Substitutions in a minibinder against a Streptomyces site-specific integrase

The target is a site-specific integrase from an unclassified Streptomyces, possibly a single domain of it.

Target sequence: MPYFFTSSSHLVRNQRALGKLGFDVSQLLSGPAILPEGTPFFVDEDMRPVEPMCSYFFDLARHVGSESLRDYAYDLMGLEDFLAQVLDPPTDLLSATEADLVAFRRWRTQLAPVPVGPATWRRNRTAINGFYDWAVGAGLLGPV

Starting binder sequence: RSFSSSSSEYAIYVMNPKFESLREILREKRKGEIDEEEFIEKSREFLIYIQIFGNEDEVVEAFEDFVEEFLKEN

All structures and binding effects described here are predicted by computation, and none is measured in the laboratory.

(1) There is reason to expect that I50→L with N55→E makes binding neither stronger nor weaker. In the binder's second helix, leucine keeps isoleucine's contacts with target L11 and N14 and also reaches L18. In the following loop, glutamate trades asparagine's side-chain hydrogen bond to target R13 for one to H10, while the backbone bond to R13 persists. The starting sequence remains the working design.

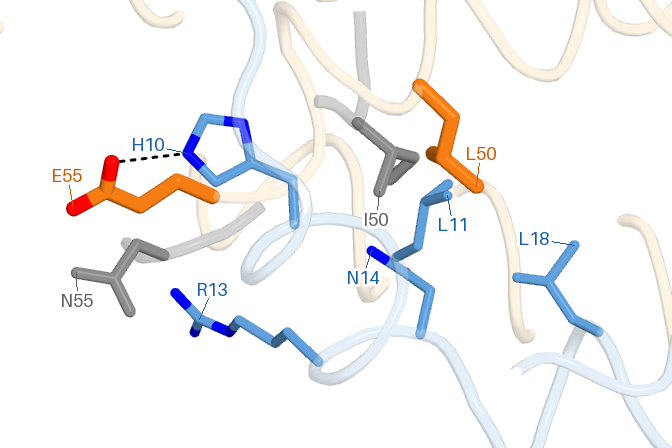
I50→L and N55→E near target H10, L11, R13, N14 and L18, with old side chains in gray, new ones in orange and target residues in blue. Dashes in these pictures mark polar contacts in a single prediction; only those that persist from model to model count as bonds in the text.

(2) Our model suggests that F39→M with F53→Y has little effect on recognition of the target. Methionine, also nonpolar, takes over the second helix's contact with target F23. Tyrosine at 53 stays against target M47 but loses F4. Elsewhere, binder L22 gains target F23 and binder I40 loses target L28. Neither substitution is kept.

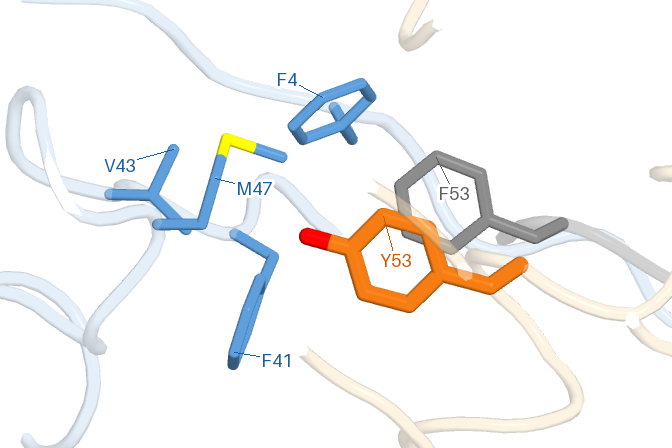
F53→Y with target F4, F41, V43 and M47.

(3) Predicted affinity after F39→Y and N55→D stands about level with that of the working design. Tyrosine preserves the ring contact with target F23 and adds a hydrogen bond to the backbone of target L21. Aspartate still lies against target H10 and bonds to R13 through its backbone, but the side-chain bond is lost. Gains and losses may cancel, and the working design is unchanged.

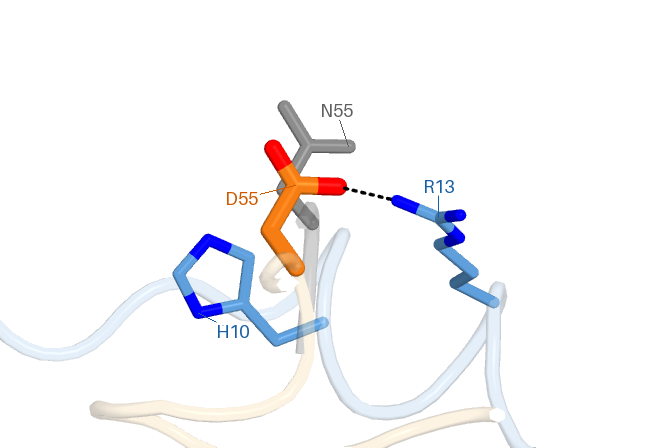
N55→D beside target H10 and R13.

(4) The binder is changed by R1→K and L71→Q, and binding is predicted to be impaired. The N-terminal arginine only grazes target Y3, and lysine finds no stable partner. In the third helix, L71 rests on target K20, a contact that polar glutamine does not maintain. The binder shifts, with L26 leaving target L21, and F39 and I40 leaving target F23. Losing the leucine is a plausible but unproven cause. Both substitutions are dropped.

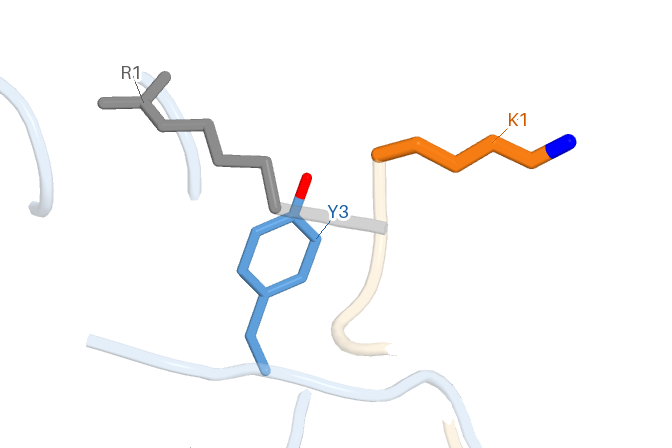
R1→K near target Y3, with the old binder laid onto the new pose.

(5) Judged against the working design, F3→Y with I52→L confers greatly diminished binding in the prediction. Binder F3, in the N-terminal loop, originally touches target P2 and F4. I52, in the second helix, sits against target strand residues F4 and F41 and bonds to H10 through its backbone. The variant cannot be placed reliably, so its contacts offer no explanation. Isoleucine's branching may matter, although the added hydroxyl at position 3 could also be responsible. The pair is discarded.

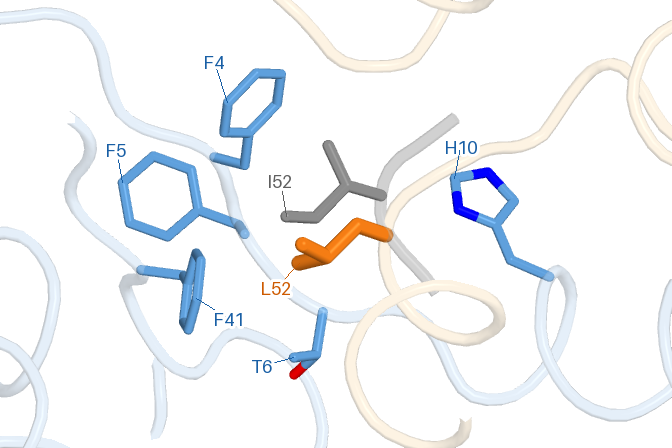
I52→L among target F4, F5, T6, H10 and F41.

(6) There is reason to expect that I40→L with R44→K leaves binding about as strong as before. Both lie in the second helix. Leucine retains target F23 but not L28. Arginine hydrogen-bonds to the backbone of target A33, whereas the shorter lysine only brushes P32 and A33. These particular contacts thus appear dispensable, but the pair brings no advantage and is not adopted.

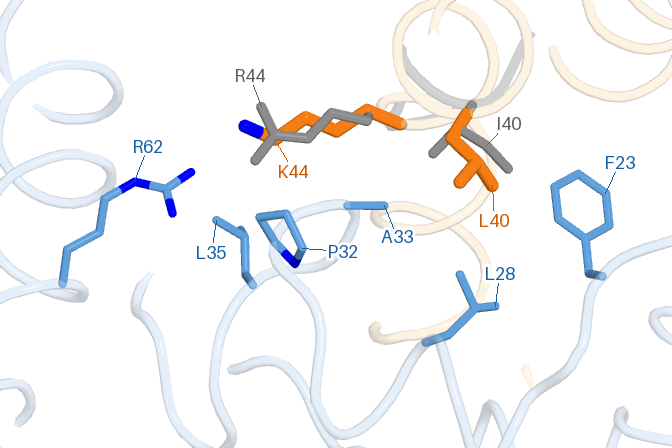
R44→K and I40→L with target F23, L28, P32, A33, L35 and R62.

(7) Our model suggests that S4→V with F46→N severely hinders recognition of the target. Loop position 4 has no lasting target contact with either side chain. F46, in the second helix, only skims target L18, and asparagine loses even that. Yet the binder moves, and F39 and I40 come off target F23. Direct contacts explain little here, though the phenylalanine may support the binder's own fold. The working design stands.

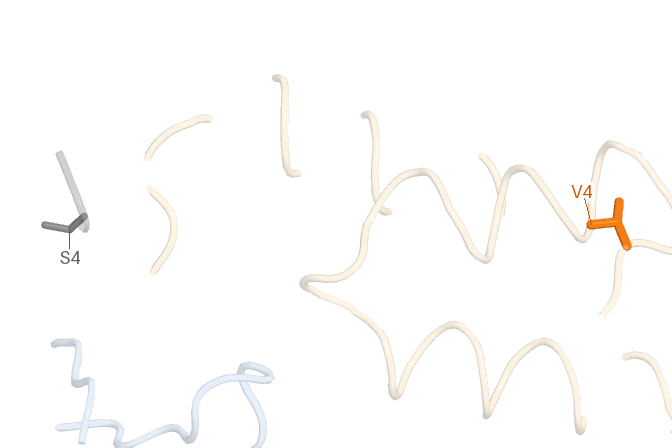
S4→V, with the old binder laid onto the new pose and no target residue close enough to draw.

(8) Predicted affinity after K18→R and V67→A stands above that of the working design. In the first helix, lysine has no steady partner, while arginine reaches the backbone of target M47 with a hydrogen bond. In the third helix, alanine keeps valine's contacts with target A17, K20 and L21. Binder E64 now engages target R16 and the backbone of A17, and binder Y10 meets target F4. The smaller side chain may let the helices settle together, but its effect is not separated from the arginine's. Both substitutions enter the working design.

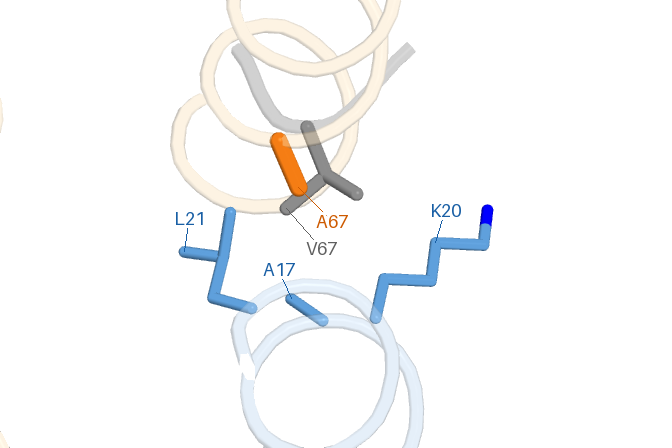
V67→A facing target A17, K20 and L21.

(9) The binder is changed by Y49→L and A67→I, and the predicted result is weaker binding. Leucine in the second helix still touches target F41 but lacks the hydroxyl with which tyrosine can bond to the backbone of target M47. Isoleucine meets the same target residues as alanine, A17, K20 and L21. Binder R18 loses its bond to target M47, and binder E64 leaves target R16. The missing hydroxyl, the branched bulk at 67, or both may be responsible. Neither is retained.

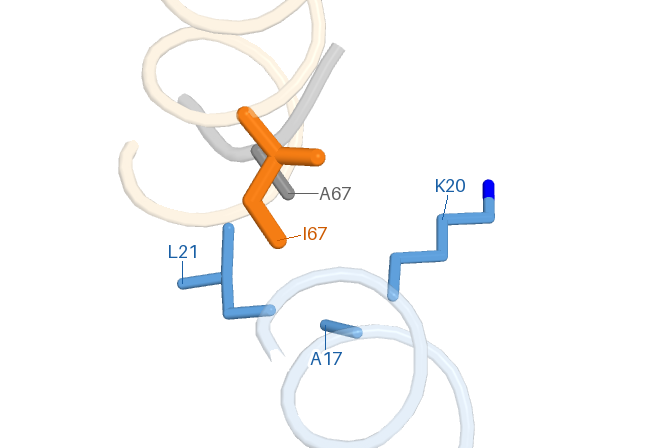
A67→I facing target A17, K20 and L21.

(10) Judged against the working design, I40→V with Q51→E is predicted to diminish binding sharply. In the second helix, valine touches target A33 instead of F23. Glutamate preserves glutamine's contacts with target T6, S7, H10 and L11, but loses I34 and the hydrogen bond to the L35 backbone. A carboxylate cannot donate a hydrogen bond as an amide does and is costly to bury, which makes position 51 a likely contributor. The pair is set aside.

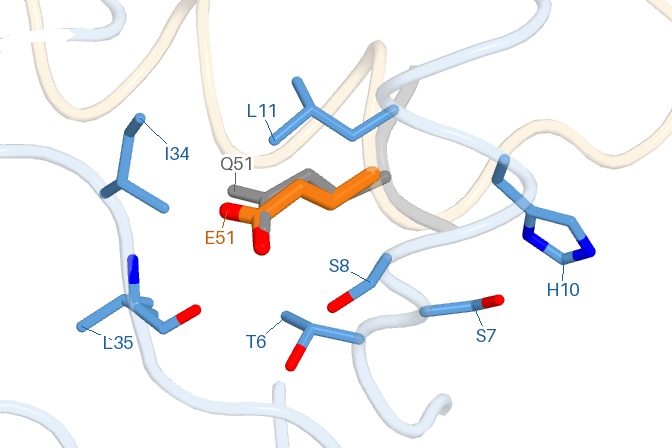
Q51→E among target T6, S7, S8, H10, L11, I34 and L35.

(11) There is reason to expect that L26→Y with L47→A makes binding much weaker. Binder L47, in the second helix, fills a nonpolar patch formed by target F23, L28 and I34, of which alanine reaches only L28. In the first helix, tyrosine meets target F23 where leucine met L21. The binder shifts, and its F39, I40 and S43 all lose target F23. An underfilled patch and an intruding ring could each contribute. The working design keeps both leucines.

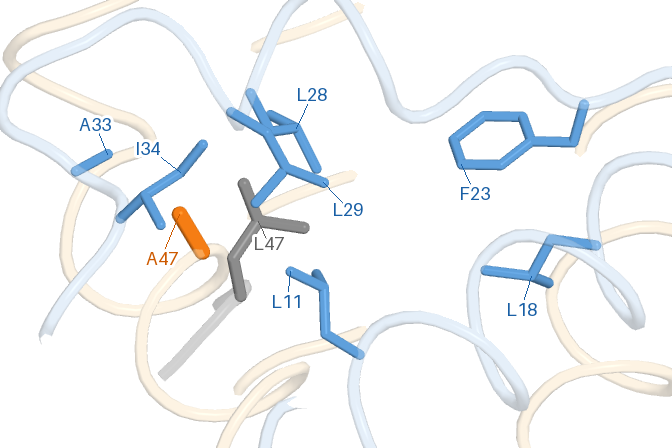
L47→A with target L11, L18, F23, L28, L29, A33 and I34.

(12) Our model suggests that K29→R with N55→E leaves recognition essentially unaffected. Position 29, in the first helix, makes no sustained target contact with either basic residue. Glutamate at 55 again forms a hydrogen bond to target H10 in place of the side-chain bond to R13. With designs 1 and 3, this suggests that the loop position accepts several polar side chains. Neither substitution is carried forward.

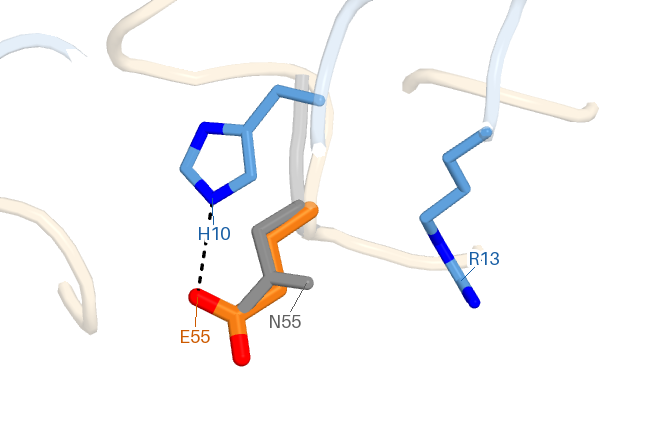
N55→E beside target H10 and R13.

(13) Predicted affinity after I48→V and I50→W stands far below that of the working design. In the second helix, the shorter valine keeps target F41 but loses L35. Tryptophan extends beyond isoleucine's site at target L11 and N14 to touch L18, V25 and L28. The binder is displaced, and its Y10 and V14 lose target M47. Because leucine is tolerated at 50 in design 1, the much larger ring may be prying the interface apart, though the valine could share the blame. Both are dropped.

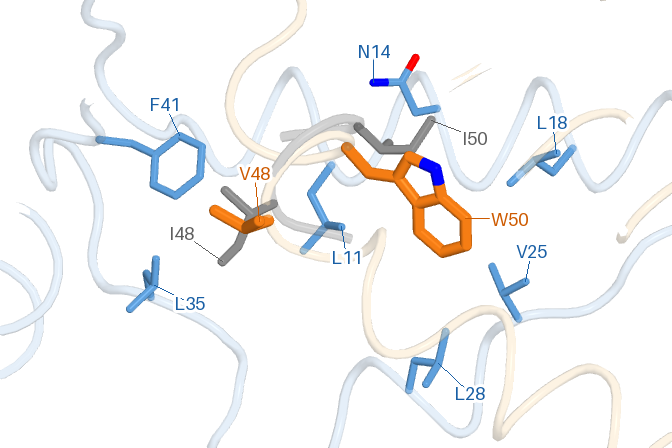
I50→W and I48→V with target L11, N14, L18, V25, L28, L35 and F41.

(14) The binder is changed by F39→K and I50→L, with a large predicted impairment of binding. Beforehand, F39 lies against target F23 and I50 against target L11 and N14. Afterwards, no dependable arrangement of the complex emerges. Leucine at 50 and methionine or tyrosine at 39 are tolerated in earlier designs, so suspicion falls on the lysine, whose charge would be poorly suited to covering target F23. The working design is retained.

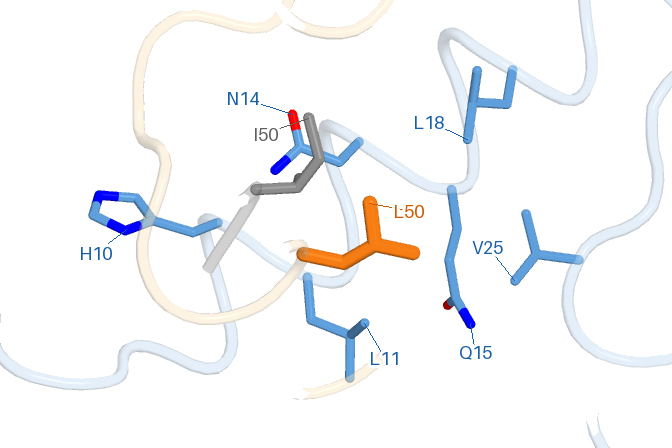
I50→L with target H10, L11, N14, Q15, L18 and V25.

(15) Judged against the working design, V60→E with A67→Q confers no appreciable change in predicted binding. In the third helix, valine is only marginally in contact with target R13 and N14, whereas glutamate forms a salt bridge with R13. Binder N55 loses its own bond to that arginine, which may offset the gain. Glutamine keeps alanine's contacts with target A17, K20 and L21, so position 67 apparently need not be tiny. The pair is not adopted.

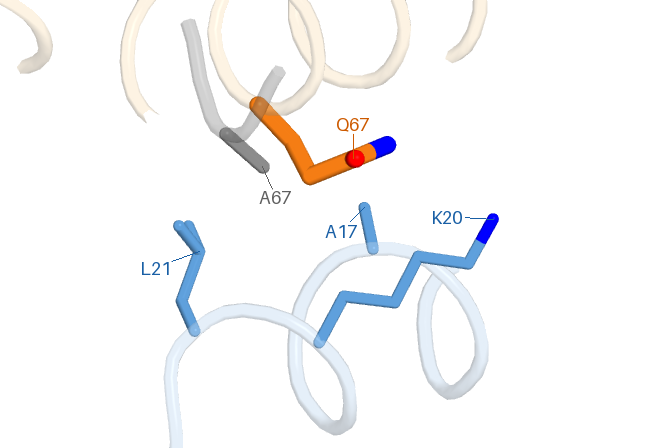
A67→Q facing target A17, K20 and L21.

(16) There is reason to expect that R44→V with I52→N weakens binding greatly. Valine cannot reproduce arginine's hydrogen bond to the backbone of target A33, and asparagine puts a polar group where isoleucine meets target F4, T6 and F41. The modelled placement is too uncertain to yield new contacts. Design 6 loses the A33 bond without evident cost, which points toward position 52 but does not clear the valine. Neither is kept.

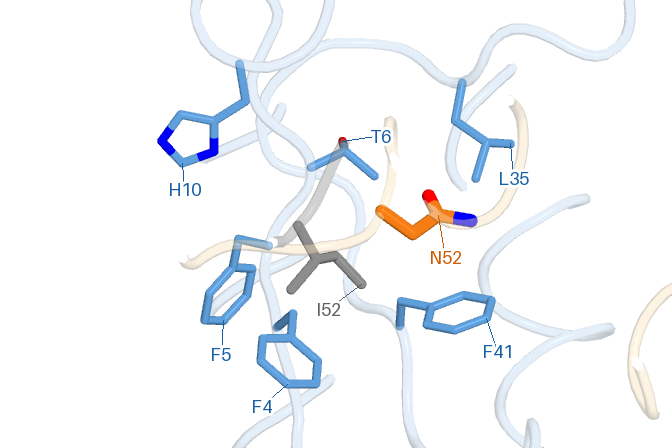
I52→N among target F4, F5, T6, H10, L35 and F41.

(17) Our model suggests that S2→Q with V14→A enhances recognition of the target. Near the N-terminus, glutamine lightly touches target Y3, where serine has no stable contact. In the first helix, alanine stays against target M47, and neighboring binder Y13 now lies on target D46 and M47 and hydrogen-bonds to D46. Binder R18 loses its bond to target M47. The smaller residue may let the helix approach this loop, although neither substitution is tested alone. Both are carried forward.

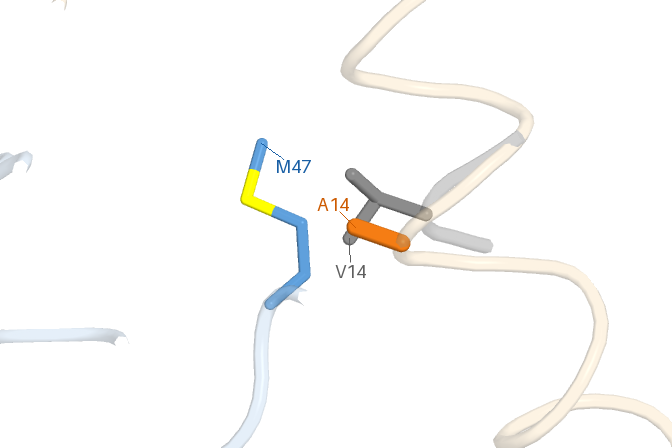
V14→A next to target M47.

The best design overall is design 17, which carries S2→Q, V14→A, K18→R and V67→A. It is predicted to bind far better than the starting sequence, and its interface is modelled with confidence.

Final binder sequence: RQFSSSSSEYAIYAMNPRFESLREILREKRKGEIDEEEFIEKSREFLIYIQIFGNEDEVVEAFEDFAEEFLKEN

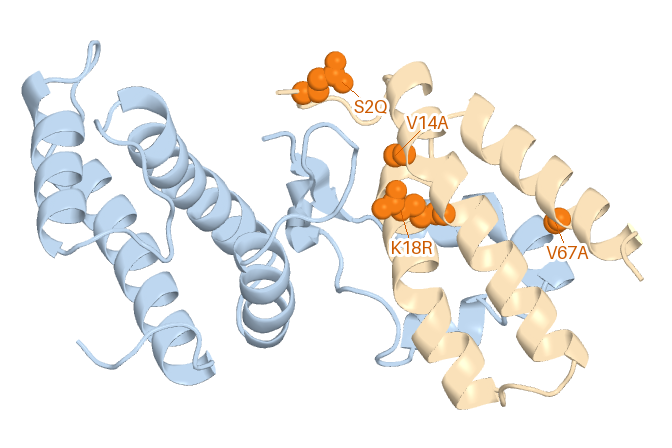
The final complex, with the target in pale blue, the binder in pale orange and side chains that differ from the start as orange spheres.

The predictions favor keeping the second helix as the core of the interface. Binder F39, I40 and L47 cover target F23, with L47 also reaching L28 and I34. Position 39 accepts aromatic residues or methionine, and positions 40 and 50 accept isoleucine or leucine. Binder I48 and I52 supply branched nonpolar side chains to the surface around target F41. Binder Y49 and Q51 add hydrogen-bond donors for the backbones of target M47 and L35, respectively.

On the flanking helices, the predictions favor alanine at binder positions 14 and 67, opposite target M47 and the target helix bearing A17 and L21. Binder F63 and L71 provide further nonpolar cover on that helix, while binder D57, E64 and E68 pair with its basic residues R13, R16 and K20. Binder position 55 tolerates asparagine, aspartate or glutamate.

The predictions disfavor charge at 39 or 51, truncation at 47, tryptophan at 50, and replacement of F46, Y49, I52 or L71. Because every design combines two substitutions, each of these assignments remains an inference.